# Designing a nanobody against a stress-response barrel protein

An arginine on one of the target's helices is the most distinctive residue of this site, met by both acidic and hydrophobic side chains of the starting nanobody. The target is a stress-response A/B barrel domain-containing protein from Chloroflexota.

Target sequence: MIRHIFLGKARAEATPEQLEELCAAWRSLVGQVPGLRSLVAGRNISPRDQQYTVALVADLDDMEAWERYMQHPAHVAISQRLTSKLIQSDGRAMVQLVMEGQ

Starting nanobody: EVQLVESGGGLVQPGGSLRLSCAASGRTSGLLLMAWYRQAPGKGRELVAGILGSIDTDYADSVKGRFTISRDNAKNTLYLQMNSLRPEDTAVYYCAAERKIYDPNNIFAESSFSYWGQGTLVTVSS

All structures and outcomes here are computed rather than measured, so every effect on binding is a prediction. Numbering is sequential along each chain and follows no antibody scheme.

Initially, that arginine, target Arg81, meets binder Leu52, Asp56 and Asp58 from the CDR2 loop and Ile107 from CDR3. CDR2 also reaches target Glu21, while CDR3 extends to target Gln32 and Pro73. Each round edits the template, meaning the best binder so far.

## Round 1: Asp56→Ser + Ile101→Leu

Problem: What do Asp56→Ser in CDR2 and Ile101→Leu in CDR3 do?

Solution: The modelled interaction gets stronger, and both edits enter the template. Ser56 trades salt bridges with target Arg81 and Lys85 for a hydrogen bond to Arg81. Leu101 rests against target Ile78, which isoleucine only grazes. A closer hydrophobic fit may help, but neither edit is tested alone.

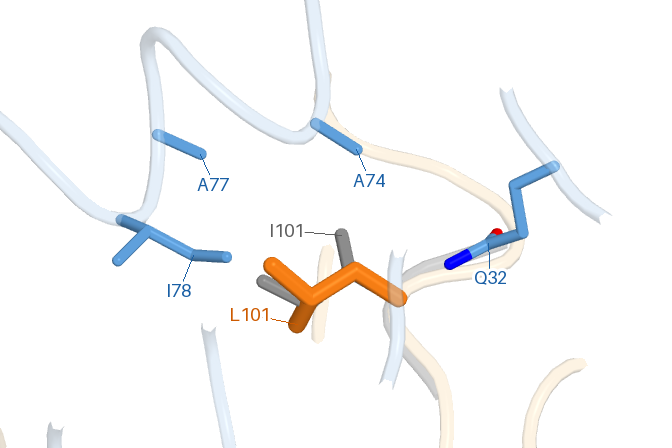
Ile101→Leu, with the old side chain gray, the new one orange, and target Gln32, Ala74, Ala77 and Ile78 blue. Throughout, dashed lines are the polar contacts of just the one model drawn; only those that persist from model to model count as bonds in the text.

## Round 2: Arg99→Ser + Pro104→Val

Problem: How does the CDR3 pair Arg99→Ser + Pro104→Val fare?

Solution: The modelled interaction gets much weaker, so the template stays. Either residue at 99 only brushes target Ser28. Val104 keeps proline's contact with target Pro73 but exchanges Ala74 for Ala77, and binder Lys100 loses its hydrogen bond to the target's Val30 backbone. Proline's rigid ring may help shape the loop.

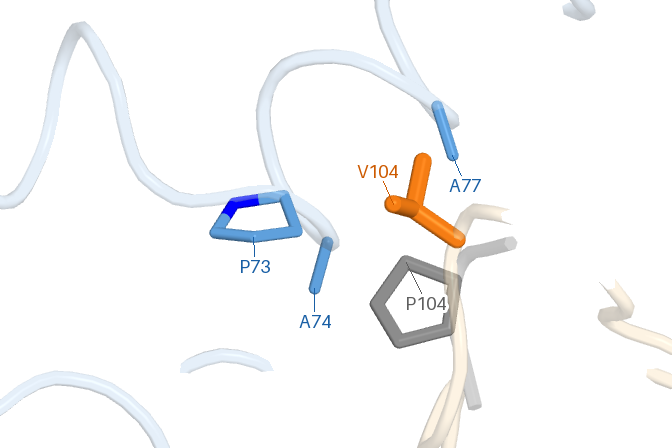
Pro104→Val beside target Pro73, Ala74 and Ala77.

## Round 3: Ser56→Asp + Leu101→Val + Ile107→Thr

Problem: What if the reversal Ser56→Asp joins Leu101→Val + Ile107→Thr in CDR3?

Solution: A far weaker modelled interaction rules them out. Asp56 regains both salt bridges, and Thr107 adds a hydrogen bond to target Arg81. Val101 bonds to target Gln32 through its backbone but leaves Ile78, while binder Lys100 loses its bond to target Val30. The added polar contacts apparently cannot cover these losses.

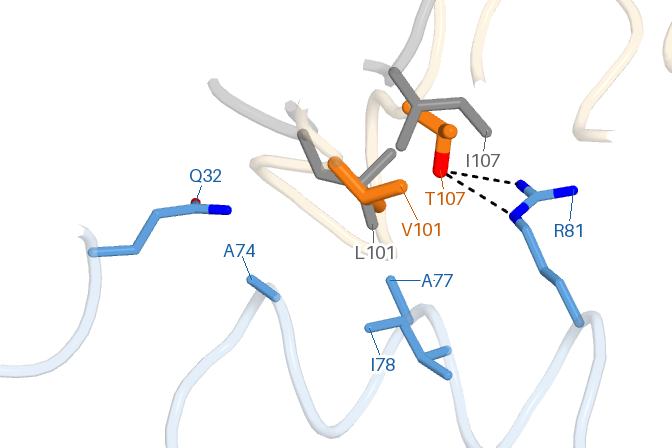
Leu101→Val + Ile107→Thr with target Gln32, Ile78 and Arg81.

## Round 4: Leu52→Trp + Gly53→Arg + Tyr102→Leu

Problem: What follows from Leu52→Trp + Gly53→Arg in CDR2, with Tyr102→Leu in CDR3?

Solution: The modelled interaction weakens sharply, and the edits are dropped. The binder can no longer be placed reliably. In the template, Leu52 lies against target Arg81 and Leu82, while the other two positions hardly touch the target. Two very large neighbours may crowd CDR2.

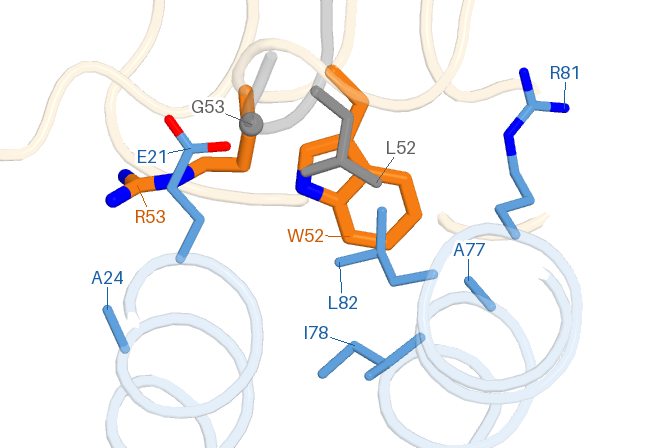
Leu52→Trp + Gly53→Arg near target Glu21, Ile78, Arg81 and Leu82.

## Round 5: Lys100→Tyr + Leu101→Tyr

Problem: How do adjacent CDR3 aromatics, Lys100→Tyr + Leu101→Tyr, affect the prediction?

Solution: They make the modelled interaction much weaker and are discarded. No dependable binding arrangement emerges. The rings may fit poorly where flexible Lys100 reaches target Val30 and Gln32 and Leu101 meets target Ile78.

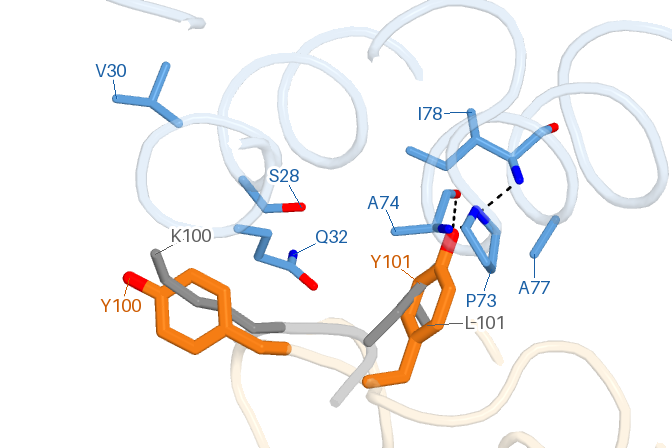
Lys100→Tyr + Leu101→Tyr with target Val30, Gln32, Ala74 and Ile78.

## Round 6: Lys100→Asn + Phe108→Asp

Problem: What comes of Lys100→Asn + Phe108→Asp in CDR3?

Solution: The template stands, as the modelled interaction is far weaker and the binder's position uncertain. Asparagine may be too short to replace lysine's bond to target Val30. Phe108 only skims target Arg81, so any cost of replacing it may lie within the nanobody.

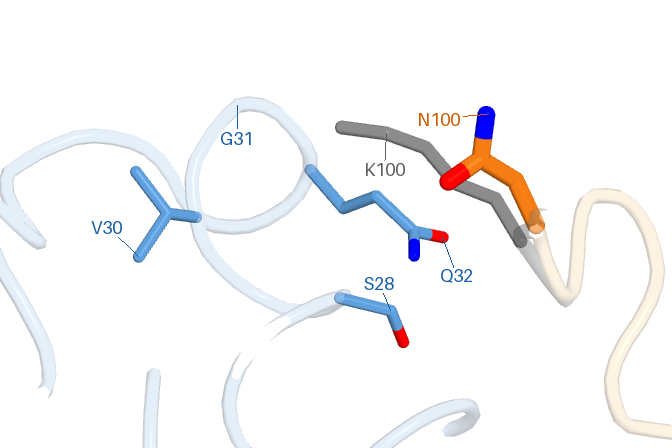
Lys100→Asn beside target Ser28, Val30, Gly31 and Gln32.

## Round 7: Leu52→Phe + Gly53→Leu

Problem: What does enlarging two CDR2 residues, Leu52→Phe + Gly53→Leu, do?

Solution: It strengthens the modelled interaction, giving a new template. Phe52 keeps target Arg81 and Leu82 and adds Ile78, while Leu53 settles against target Glu21, which glycine scarcely reaches. Binder Ile55 gains a backbone hydrogen bond to target Lys85, and binder Leu101 reaches target Ala77. These gains seem to outweigh lost contacts, including those with target Ala25 and Val30.

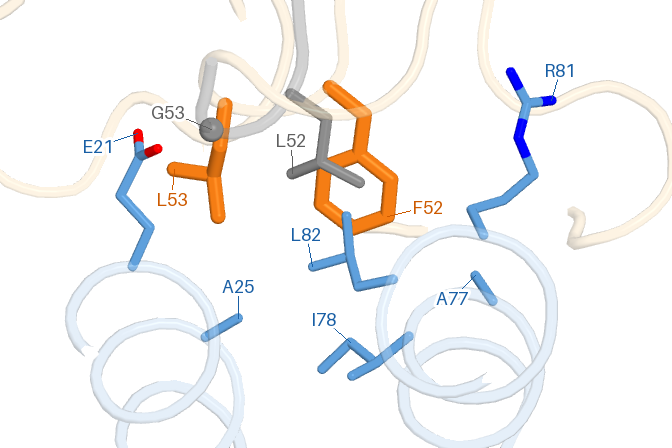
Leu52→Phe + Gly53→Leu with target Glu21, Ile78, Arg81 and Leu82.

## Round 8: Ser56→Gly + Pro104→Asn

Problem: Where do Ser56→Gly in CDR2 and Pro104→Asn in CDR3 lead?

Solution: The modelled interaction becomes much weaker, and neither is kept. Glycine loses serine's hydrogen bond and packing with target Arg81. Proline covers target Pro73, Val76 and Ala77, whereas Asn104 merely grazes Pro73. Both edits may also loosen their loops.

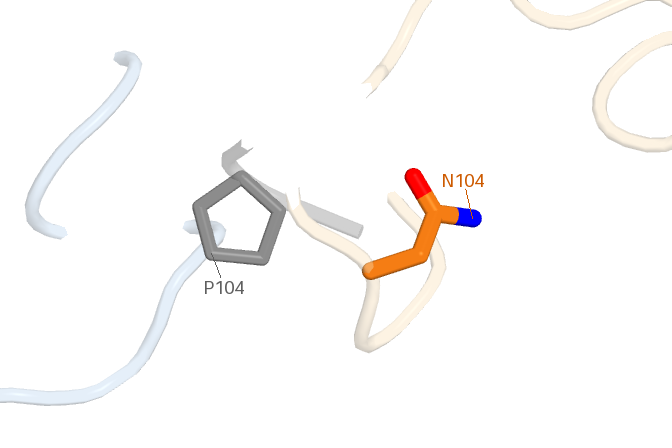
Pro104→Asn, with the old binder laid onto the new pose and no target residue close enough to draw.

## Round 9: Phe52→Leu + Lys100→Arg + Ser112→Lys

Problem: What if the reversal Phe52→Leu accompanies Lys100→Arg + Ser112→Lys in CDR3?

Solution: The modelled interaction gets stronger, and all three carry forward. Leu52 gives up target Ile78 but holds Arg81 and Leu82. Arg100 lies against target Gln32 as lysine does, and position 112 has no steady contact before or after. The contacts do not explain the gain.

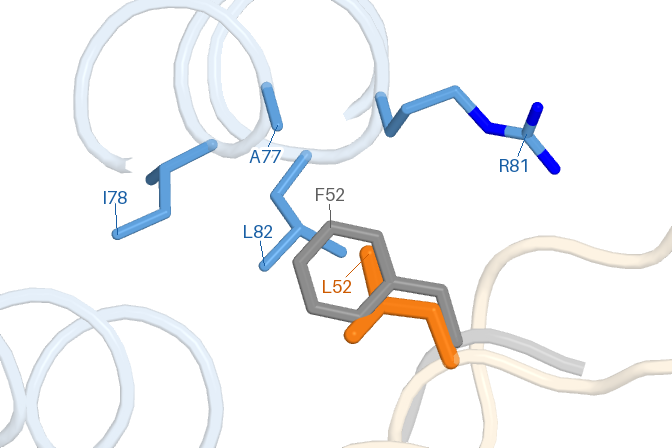
Phe52→Leu beside target Ala77, Ile78, Arg81 and Leu82.

## Round 10: Ser56→Asn + Arg100→Asn + Pro104→Asn

Problem: How do three asparagines, Ser56→Asn + Arg100→Asn + Pro104→Asn, fare?

Solution: They weaken the modelled interaction greatly and are set aside. Position 56 still hydrogen-bonds to target Arg81, and 100 still meets target Gln32. Asn104 bonds to target Gln80 and Arg81 but leaves Pro73 and Val76, while binder Asp58 loses its salt bridge to Arg81. The new hydrogen bonds seem a poor exchange.

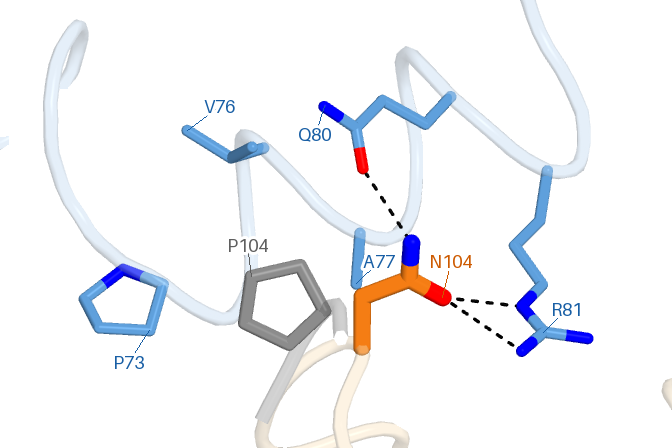
Pro104→Asn with target Pro73, Val76, Ala77, Gln80 and Arg81.

## Round 11: Leu52→Thr + Asp58→Leu

Problem: What is the effect of Leu52→Thr + Asp58→Leu in CDR2?

Solution: The modelled interaction is far weaker, leaving the template unchanged. No trustworthy complex is predicted. Leucine cannot reproduce Asp58's salt bridge with target Arg81, and threonine offers less hydrophobic surface to target Leu82, so either edit could contribute.

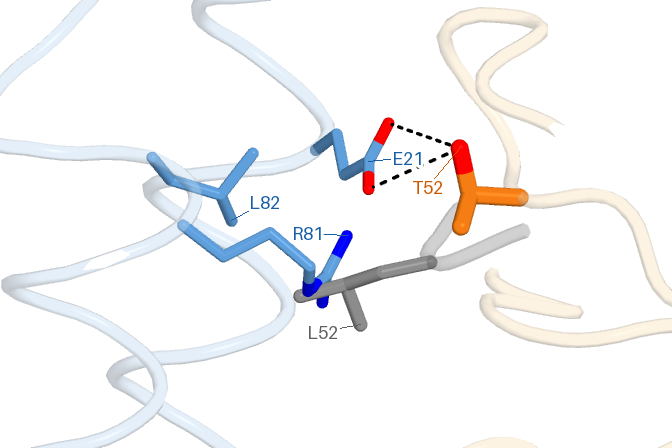
Leu52→Thr near target Glu21, Arg81 and Leu82.

## Round 12: Thr57→Trp + Asp58→Tyr + Leu101→Asn

Problem: What happens with Thr57→Trp + Asp58→Tyr in CDR2 and Leu101→Asn in CDR3?

Solution: The modelled interaction gets much weaker, and none is retained. The binder's placement is unclear. Thr57 has little contact to lose, but the other edits remove the charge paired with target Arg81 and the leucine covering target Ala74, Ala77 and Ile78, both plausible costs.

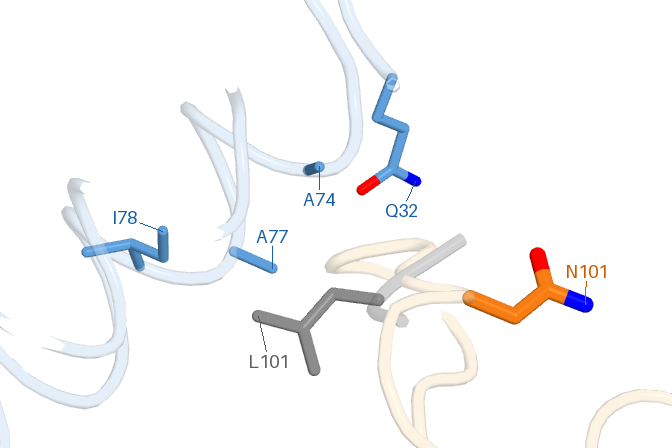
Leu101→Asn, laid onto the earlier design's pose, with target Gln32, Ala74, Ala77 and Ile78.

## Round 13: Leu52→Gln + Asp58→Arg + Ile107→Asn

Problem: How does Leu52→Gln + Asp58→Arg + Ile107→Asn, spanning both loops, compare?

Solution: Its modelled interaction is far weaker, so the template holds. All three original residues contact target Arg81, and the variant finds no convincing fit. Two hydrophobic partners turn polar, and the new positive charge may repel that arginine.

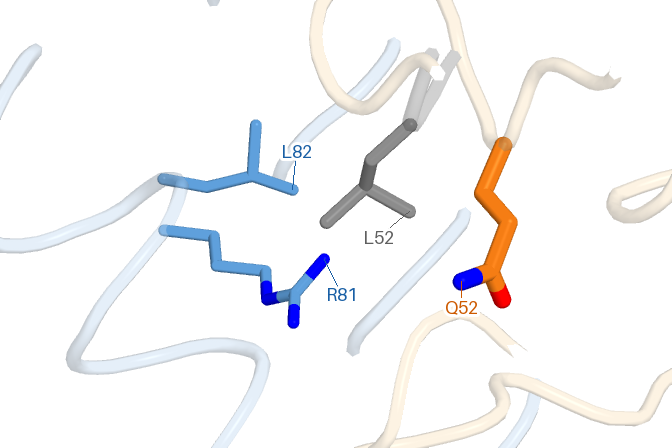
Leu52→Gln beside target Arg81 and Leu82.

## Round 14: Leu52→Glu + Leu53→Phe + Ile55→Thr

Problem: What does the CDR2 trio Leu52→Glu + Leu53→Phe + Ile55→Thr bring?

Solution: It brings a much weaker modelled interaction and is dropped. The new contacts cannot be read reliably. In the template, Leu52 and Ile55 share target Leu82, which polar replacements probably suit less well. Phenylalanine may also be too bulky where Leu53 meets target Glu21.

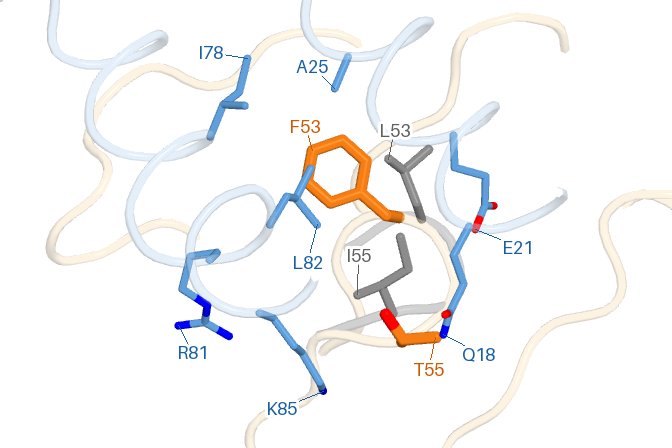
Leu53→Phe + Ile55→Thr, laid onto the earlier design's pose, with target Gln18, Glu21, Leu82 and Lys85.

## Round 15: Ser56→Asp + Arg100→Lys + Pro104→Val

Problem: What if two reversals, Ser56→Asp + Arg100→Lys, come with Pro104→Val?

Solution: The modelled interaction weakens greatly, and the template remains. Asp56 again bridges to target Arg81 and Lys85, and Lys100 keeps target Gln32. Val104 shifts from target Pro73 toward Gln80, and binder Ile55 loses its backbone bond to target Lys85. As in round 3, extra salt bridges do not ensure a predicted gain.

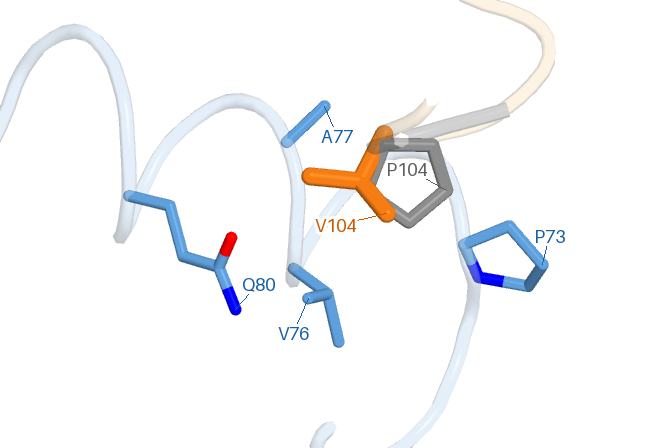
Pro104→Val with target Pro73, Val76, Ala77 and Gln80.

## Round 16: Ser56→Thr + Arg100→Asn

Problem: How do Ser56→Thr in CDR2 and Arg100→Asn in CDR3 turn out?

Solution: The modelled interaction gets weaker, so neither stays. Thr56 bonds to the backbone of target Arg81 but lacks serine's packing there. Asn100 keeps contact with target Gln32 and adds a hydrogen bond. With other contacts also gained, the structure offers no clear explanation.

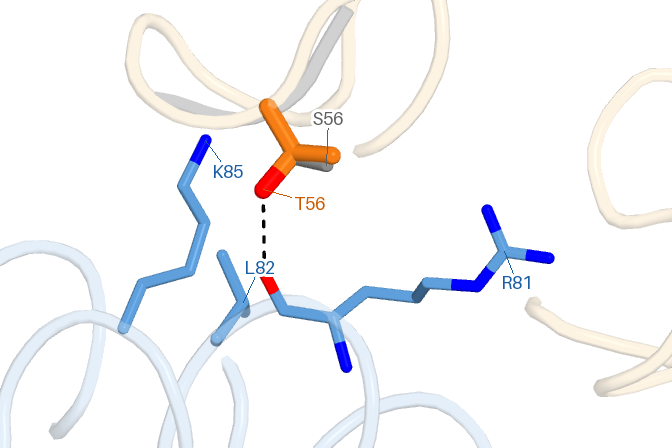
Ser56→Thr beside target Arg81, Leu82 and Lys85.

## Round 17: Thr57→Gln + Arg100→Tyr + Pro104→Val

Problem: What results from Thr57→Gln in CDR2 with Arg100→Tyr + Pro104→Val in CDR3?

Solution: A weaker modelled interaction results, and the template is kept. Position 57 still only brushes target Arg81, and Tyr100 preserves contact with target Gln32. Binder positions 104 and 101 both lose target Ala77, which may account for the decline.

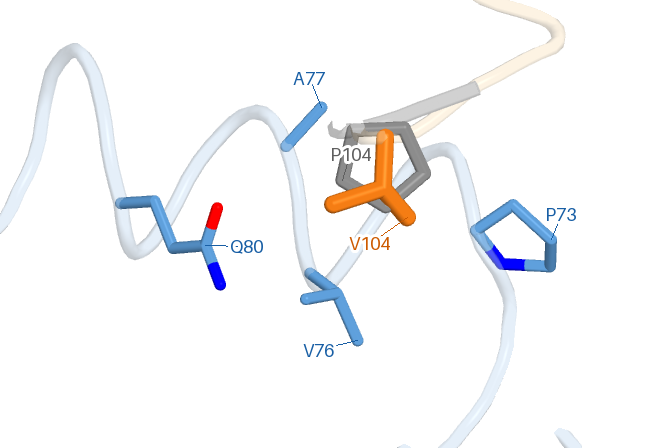
Pro104→Val near target Pro73, Val76, Ala77 and Gln80.

## What does this target want from a binder?

The best design comes from round 9, with a modelled interaction far stronger than the starting one. It carries Gly53→Leu + Asp56→Ser + Lys100→Arg + Ile101→Leu + Ser112→Lys.

Final sequence: EVQLVESGGGLVQPGGSLRLSCAASGRTSGLLLMAWYRQAPGKGRELVAGILLSISTDYADSVKGRFTISRDNAKNTLYLQMNSLRPEDTAVYYCAAERRLYDPNNIFAESKFSYWGQGTLVTVSS

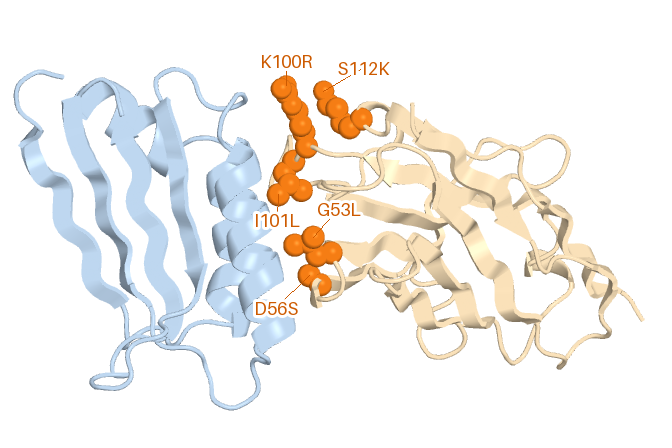
The whole final complex, with the target pale blue, the binder pale orange and side chains that differ from the start as orange spheres.

The predictions favor mixed chemistry around target Arg81: binder Leu52 and Ile107 for packing, a small hydrogen-bonding Ser56, and an acidic Asp58. This suits arginine, which carries its charge at the end of a hydrocarbon stem.

They also favor hydrophobic cover along the target's helices. Binder Leu52 and Ile55 meet target Leu82, binder Leu101 covers target Ala74, Ala77 and Ile78, and binder Pro104 rests on target Pro73, Val76 and Ala77. Target Glu21 takes packing from binder Leu53 and hydrogen bonds from the unedited Ser54 and framework Asn73. A long, basic side chain at binder position 100 lies against target Gln32.

The predictions disfavor variants with polar residues at binder position 52 or 55, or with Asp58, Leu101 or Pro104 replaced, and they do not reward trading packing for extra polar bonds. Because every round combines edits, each preference for a single position remains an inference.